# Varying a nanobody against a bacterial cupin

The target was a cupin from Alphaproteobacteria, or possibly one domain of it. The binder, a 112-residue nanobody, faced a patch of strands and loops carrying both charged and hydrophobic side chains.

Target: MAEQQYAKSGKPLGPIGTTILFENEHIRVWDISLPPKGHQPLHEHHHPYLIVPVSEGTSVMRWEDGHERQLVDVPGEVKYREASGGPHELFNLEDTEFKSILVEIKSAGSPK

Starting nanobody: EVQLVESGGGLVQAGGSLRLSCVASGIDGGLNSMAWYRQPPGNERDWVATIENGRTEYADSVKGRFTVSRDNAKNTLYLQMNSLEPEDTATYYCWDESKDIWGQGTLVTVSS

Here is the predicted structure of the unmutated complex.
């Protein structure tokens, strides 16, 4: 069982994805699946990552201060994001399943 | 220290155009994911447009009229606003998503 993570605000954080599909010392690959109109609870990224939409449609990201932005998911498009954007949640606006692959980029080599 | 400074706001007649600029100072790594938001008087801050990895997205209310662009050599984000309507009156803010940093805003007033 993974340890509970908390945002700087003190709010609990959920996982950044649904299922780990692959992991080694360099990367961790997640499946992110939401039902129609589904919701991914507040989460925070601690590594840079790639997102590759599998489903098409519209989703919304919402940050803790309430601001939001809309995303248009185009299957096969590759998006790169930094880890420093702060905790957010995701809403699937479609009446169909949301699905994406997320690849976390961990530090390579031996840390000191 | 990183700061974002918006400029280019002012008074314009309906149907007119304005170009807003957002200059980042103290930036070490360029502008990866940037957005424009606007706050009409007495209202919440609404998402306007995002540029991320060269891809742009727009709120439905501005699609076809507004264009976001970026000049990374100058650390500057732009918002070209055409066919302005009185409903576009707001303070416009730029936001660096990866650093979670907001500018102080520039006021745009569209008269009928």
């Amino acid at each position: 069982m993974a340890e509970q993570q908390y945002a700087k605000s003190g709010k609990p954080l959920g996982p950044i994805g649904t299922t780990i599909l692959f992991e080694n010392e360099h990367i961790r690959v997640w499946d992110i699946s939401l039902p129609p109109k589904g919701h991914q609870p507040l989460h925070e990224h601690h590594h840079p990552y790639l997102i590759v939409p599998v489903s098409e449609g519209t989703s919304v990201m919402r940050w803790e201060d309430g601001h939001e932005r809309q995303l248009v998911d185009v299957p096969g498009e590759v998006k790169y994001r930094e880890a420093s954007g702060g905790p957010h949640e995701l809403f699937n606006l479609e009446d169909t399943e949301f699905k994406s692959i997320l690849v976390e980029i961990k530090s390579a080599g031996s840390p000191k | 220290e990183v700061q974002l400074v918006e400029s280019g706001g002012g008074l314009v007649q309906a149907g007119g155009s304005l170009r807003l600029s957002c200059v980042a100072s103290g930036i070490d790594g360029g502008l990866n994911s940037m957005a424009w938001y606007r706050q009409p008087p007495g209202n919440e801050r609404d998402w306007v447009a995002t540029i991320e990895n060269g891809r742009t997205e727009y709120a439905d209310s501005v699609k076809g009229r507004f264009t976001v662009s970026r000049d990374n050599a100058k650390n500057t984000l732009y918002l070209q606003m055409n066919s302005l309507e009185p409903e576009d009156t707001a303070t416009y803010y730029c936001w660096d998503e990866s650093k979670d940093i907001w500018g102080q805003g520039t006021l745009v007033t569209v008269s009928s």

All structures and binding effects here were computed rather than measured. Numbering is sequential along each chain; residues from Trp63 to Gly86 named below are the target's, and all others are the nanobody's. Each variant was compared with its parent, the best design up to that point.

## E57T

With E57T, the nanobody was predicted to bind more loosely than its parent. In CDR2, Glu57 had rested against the target's Leu71 and Val72 and hydrogen-bonded to the Val72 backbone. Threonine only grazed Val72, probably being too short to reach along this strand.

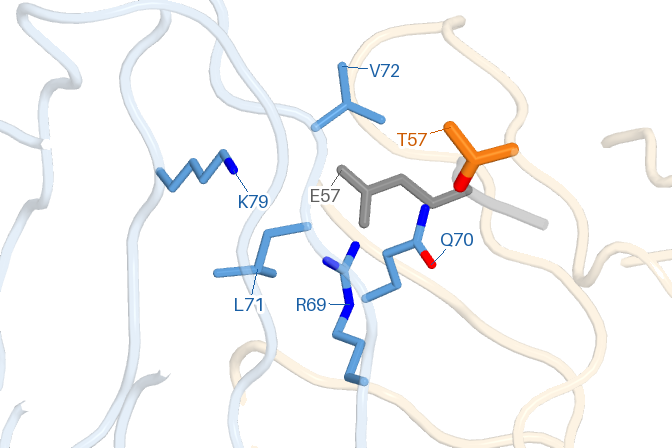
E57T near target Leu71 and Val72, with the old side chain gray, the new one orange and target residues blue. Only one of the repeated predictions is pictured each time, with dashes for its possible hydrogen bonds; some don't hold up in repeat predictions, and the text doesn't count them.

## T50F

In the T50F variant, the modelled hold on the target was weaker. Phenylalanine met the target's Arg69, as CDR2's Thr50 had, but framework residues lost their packing: Tyr37 against Glu68, and Trp47 against Arg69 and Gln70. The ring may have crowded its neighbors.

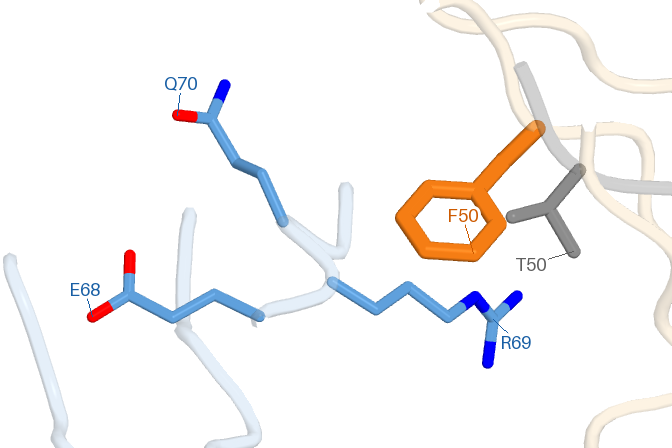
T50F beside target Glu68, Arg69 and Gln70.

## T50D

T50D weakened the computed interaction. Aspartate kept the contact with Arg69 and added a salt bridge, but the nanobody's Glu57 lost Leu71 and its bond to the Val72 backbone. An attractive new charge pair evidently did not cover the costs elsewhere.

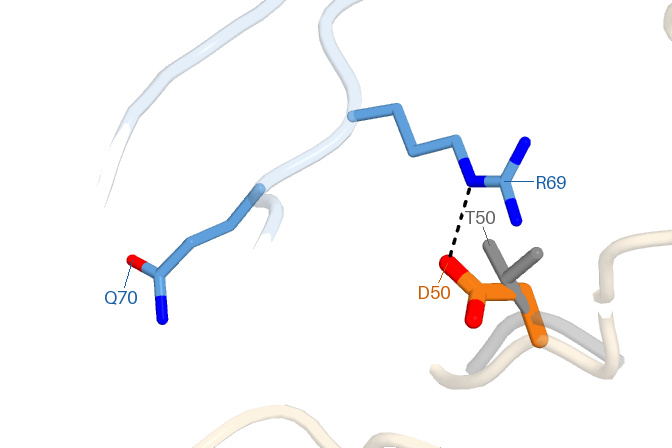
T50D beside target Arg69 and Gln70.

## N32E

Predicted binding fell after N32E. Asn32, in CDR1, had brushed the target's Tyr80, Arg81 and Glu82, whereas glutamate found no lasting partner, perhaps repelled by Glu82. Ser98 gained a hydrogen bond to the Tyr80 backbone, but Glu57 again let go of Leu71 and the Val72 backbone.

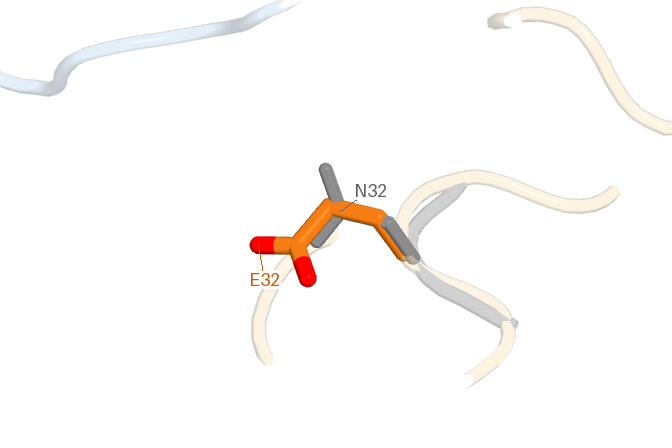
N32E with the old binder laid onto the new pose and no target residue close enough to draw.

## W95F and S98E

Together, W95F and S98E in CDR3 gave a tighter predicted binder. Trp95 had lain against the target's Trp63 and His67, while phenylalanine made no steady contact. Ser98 had touched Glu82 and bonded through its backbone to Ser84 and Gly85; glutamate instead leaned on Tyr80 and paired backbone to backbone with Glu82.

Elsewhere, Asp100 gained a hydrogen bond to Ser84, Glu57 replaced Glu52 in a salt bridge with Arg69, and Tyr37 lost Glu68. The interface had rearranged, and neither replacement could be credited alone. This variant became the parent.

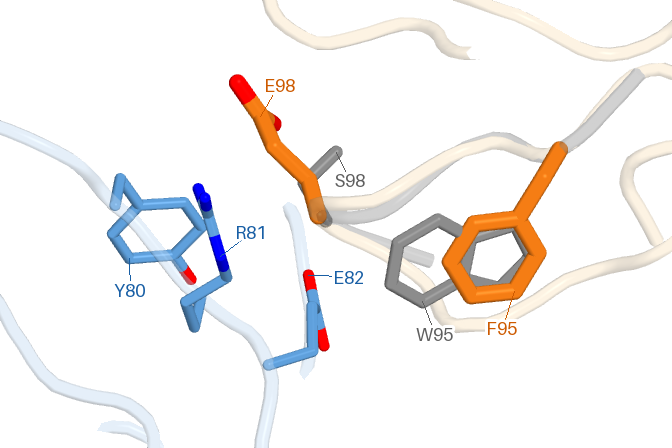
S98E and W95F with target Tyr80, Arg81 and Glu82, the old binder laid onto the new pose.

## N53G and R55N

With N53G and R55N in CDR2, the modelled hold was much weaker. In the parent, Asn53 hydrogen-bonded to the target's Val78 backbone. Arg55 bonded to the Val72 backbone, lay against Val74 and formed a salt bridge with Glu77, despite the like charge of nearby Lys79. The variant could not be placed reliably on the target, so the damage could not be traced to either replacement.

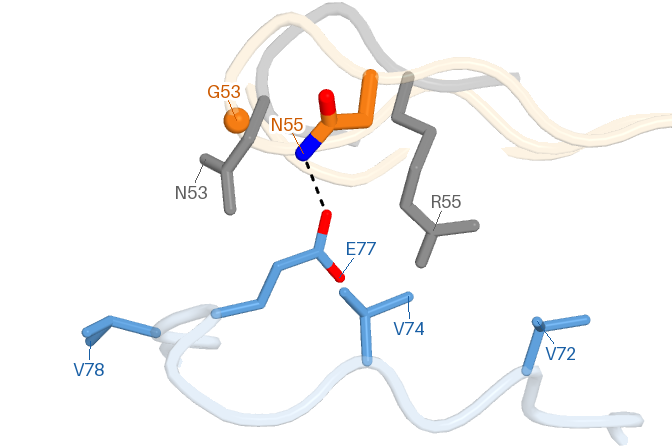
R55N and N53G near target Val72, Val74, Glu77 and Val78.

## R55H

R55H greatly weakened the predicted interaction. Histidine only skimmed Glu77, giving up arginine's salt bridge and its contacts with Val72 and Val74. New contacts from Glu52 and Glu97 to Arg69 did not compensate. Shorter and mostly uncharged, histidine probably lacked both the reach and the charge this spot favored.

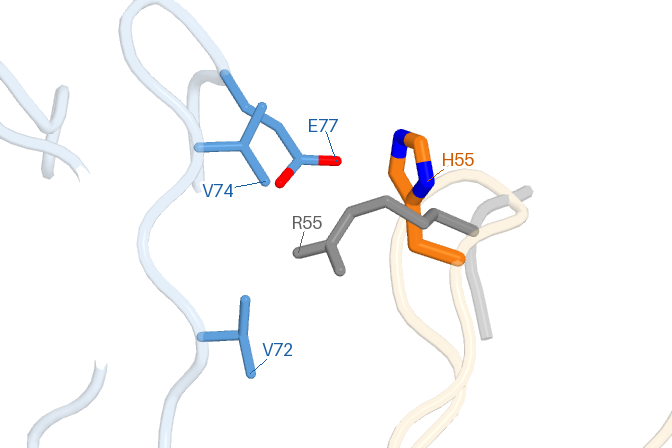
R55H beside target Val72, Val74 and Glu77.

## E57W

Computed binding dropped sharply after E57W. Tryptophan still touched Val72 but could not keep glutamate's salt bridge with Arg69. Although Asp100 picked up that arginine, Trp47 lost its contact with it, Thr50 lost a hydrogen bond to it, and Tyr37 left His67. Like threonine, tryptophan suggested that touching Val72 was no substitute for a long, acidic side chain.

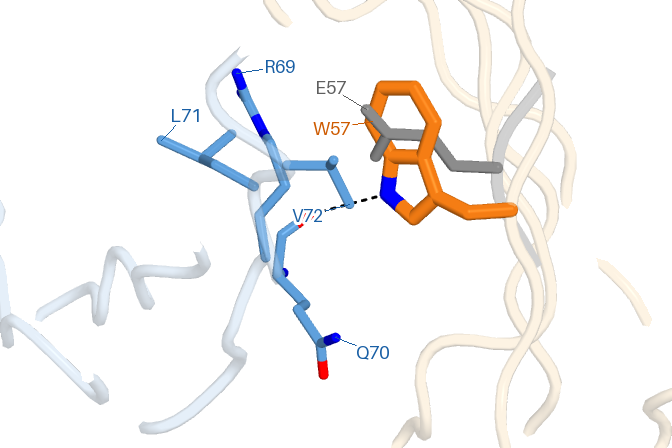
E57W beside target Arg69, Gln70, Leu71 and Val72.

## R55L and K99Y

The variant carrying R55L and K99Y was predicted to bind far more loosely than the parent, and no dependable complex emerged. Leucine could not supply Arg55's salt bridge to Glu77, consistent with the histidine result. Lys99, in CDR3, had bonded to the target's Ser84 through its backbone, and tyrosine's own effect remained unknown.

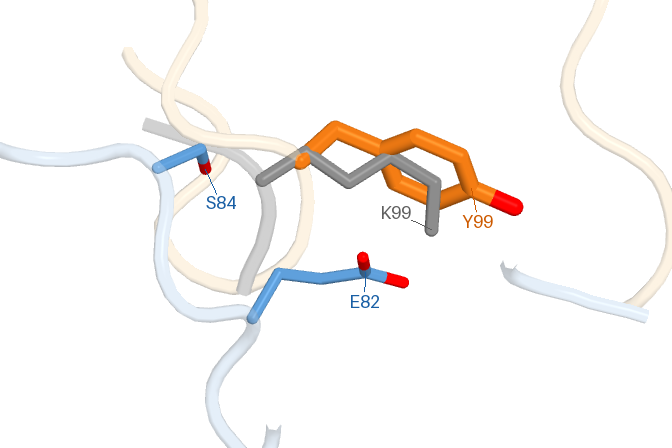
K99Y near target Glu82 and Ser84, the variant laid onto the earlier design's pose.

## T50L

In the T50L variant, the predicted grip was weaker. The parent's Thr50 both touched and hydrogen-bonded to Arg69, while leucine, lacking a hydroxyl, kept no steady contact. Salt bridges shifted too: Glu57 lost Arg69, Glu97 lost Arg81 and Glu52 gained Lys79. With the earlier replacements here, this pointed to a preference for a small, uncharged side chain.

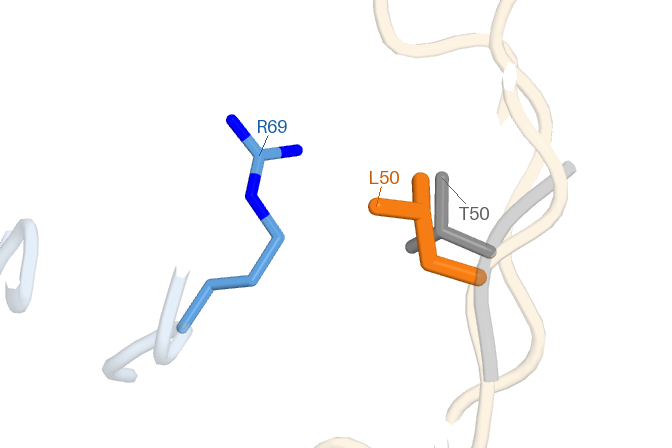
T50L beside target Arg69.

## T50W and K99N

T50W with K99N severely weakened the modelled interaction. With no credible pose, the fate of Thr50's contacts with Arg69 and Lys99's backbone bond to Ser84 could not be followed. Tryptophan's bulk was a plausible cause, given phenylalanine and leucine, but K99N may have contributed.

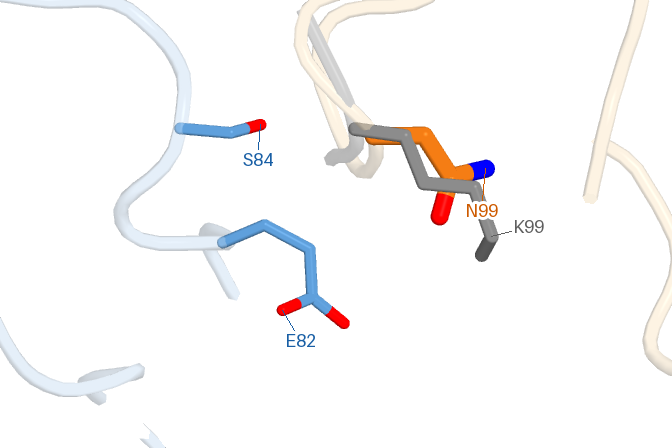
K99N near target Glu82 and Ser84.

## D100R

Predicted binding was greatly reduced after D100R in CDR3. Asp100 had nestled against the target's Ser84 and Gly85, hydrogen-bonding to both. Arginine lost those bonds, instead touching Trp63 and Gly85 and forming a salt bridge with Asp65. Glu97 lost Arg81, though Glu52 gained Arg69 and Lys79. The short acid apparently suited this loop better than a long base reaching for other partners.

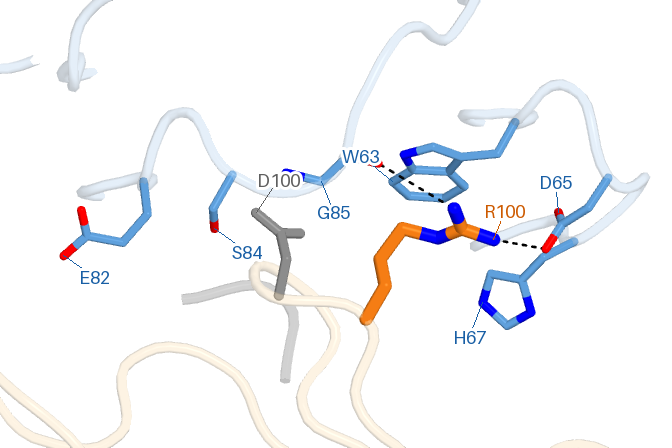
D100R among target Trp63, Asp65, Ser84 and Gly85.

## E52P and N53Y

E52P and N53Y in CDR2 produced a looser predicted binder. Glu52 had touched Lys79 and formed a salt bridge with Arg81, whereas proline held no stable contact. Tyrosine traded Asn53's bond to the Val78 backbone for glancing contacts with Val78, Lys79 and Tyr80. Glu97 also lost Arg81, so stripping that arginine of acidic partners may have mattered, though neither replacement was tested alone.

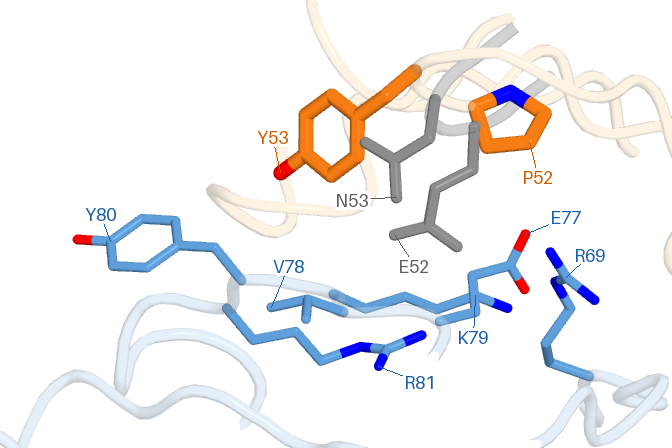
E52P and N53Y near target Val78, Lys79, Tyr80 and Arg81.

## N53K and E97Q

With N53K and E97Q, the computed hold was weaker. Lysine lost the Val78 backbone bond and found no steady alternative. Glu97, in CDR3, had formed salt bridges with Arg69 and Arg81; neutral glutamine merely rested on Arg69. Asp100 gained a salt bridge there, but Tyr37, Trp47 and Thr50 lost contacts. Both replacements made the nanobody more positive opposite a basic patch, a plausible shared cause.

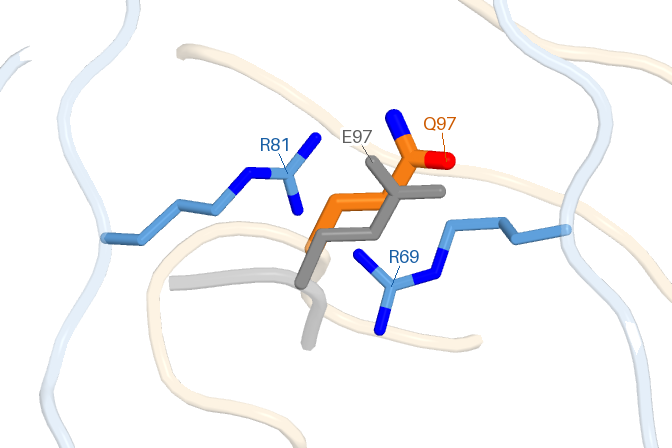
E97Q beside target Arg69 and Arg81.

## E98D

E98D strengthened the predicted interaction. Glu98 had leaned on Tyr80 and paired with the Glu82 backbone. Aspartate lay against Glu82, hydrogen-bonded to its backbone, and restored the bonds to Ser84 and Gly85 that serine's backbone had once made.

Asn32 gained a bond to the Tyr80 backbone, Glu52 regained Arg69 and Phe95 met Trp63, while the hydrogen bonds from Thr50 to Arg69 and Lys99 to Ser84 disappeared. With charge unchanged, the shorter side chain probably let CDR3 sit more snugly against the target loop. This variant became the parent.

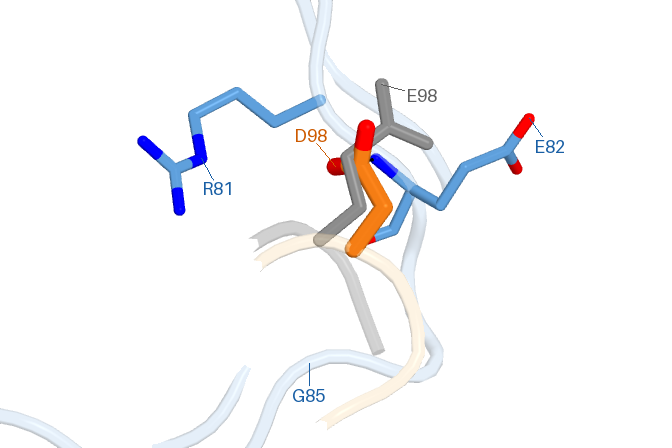
E98D with target Arg81, Glu82 and Gly85, the old binder laid onto the new pose.

## T50L and E97D

Predicted binding fell steeply after T50L and E97D, leaving no trustworthy pose. In the parent, Thr50 touched Arg69, while Glu97 lay against Trp63 and Arg69 and bridged to both arginines. Aspartate may have been too short for that span, but leucine had already been unfavorable in an earlier parent, so their shares were unresolved.

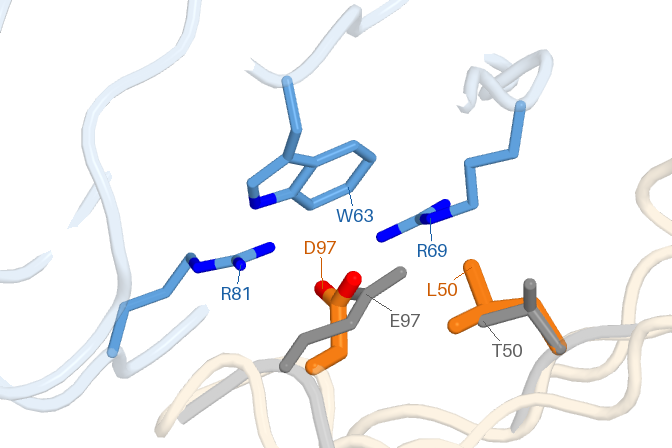
E97D and T50L with target Trp63, Arg69 and Arg81, the variant laid onto the earlier design's pose.

## What this target wants from a binder

The best design differed from the start by W95F and S98D, the latter reached through glutamate. It was predicted to bind far better than the starting nanobody, with a confidently modelled interface.

Final nanobody: EVQLVESGGGLVQAGGSLRLSCVASGIDGGLNSMAWYRQPPGNERDWVATIENGRTEYADSVKGRFTVSRDNAKNTLYLQMNSLEPEDTATYYCFDEDKDIWGQGTLVTVSS

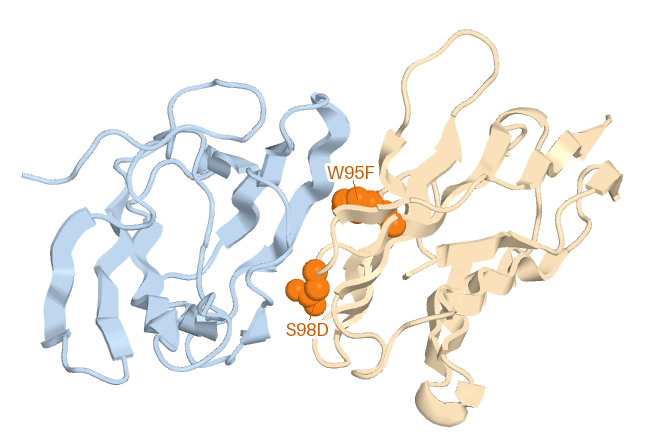
The final complex, with the target pale blue, the binder pale orange and side chains that differ from the start as orange spheres.

The predictions favored long acidic side chains at nanobody positions 52 and 97, pairing with the target's Arg69 and Arg81, although both were only changed alongside other residues. They also favored small, neutral Thr50 against Arg69, the reach and charge of Arg55 at Glu77, and Glu57 beside Val72.

Along the target's Tyr80 to Gly86 stretch, short polar residues fared best: Asn32 and Asp98 bonded to the backbone, and Asp100 lay against the glycines. Aromatic residues completed the interface, with Tyr37, Phe95 and Trp102 on His67, Phe95 also on Trp63, and Trp47 on Arg69 and Gln70.

The predictions argued against bulk or an acid at position 50, glutamate at 32, arginine at 100, and giving up Arg55 or Glu57. A new salt bridge was not enough when established contacts were lost along the way.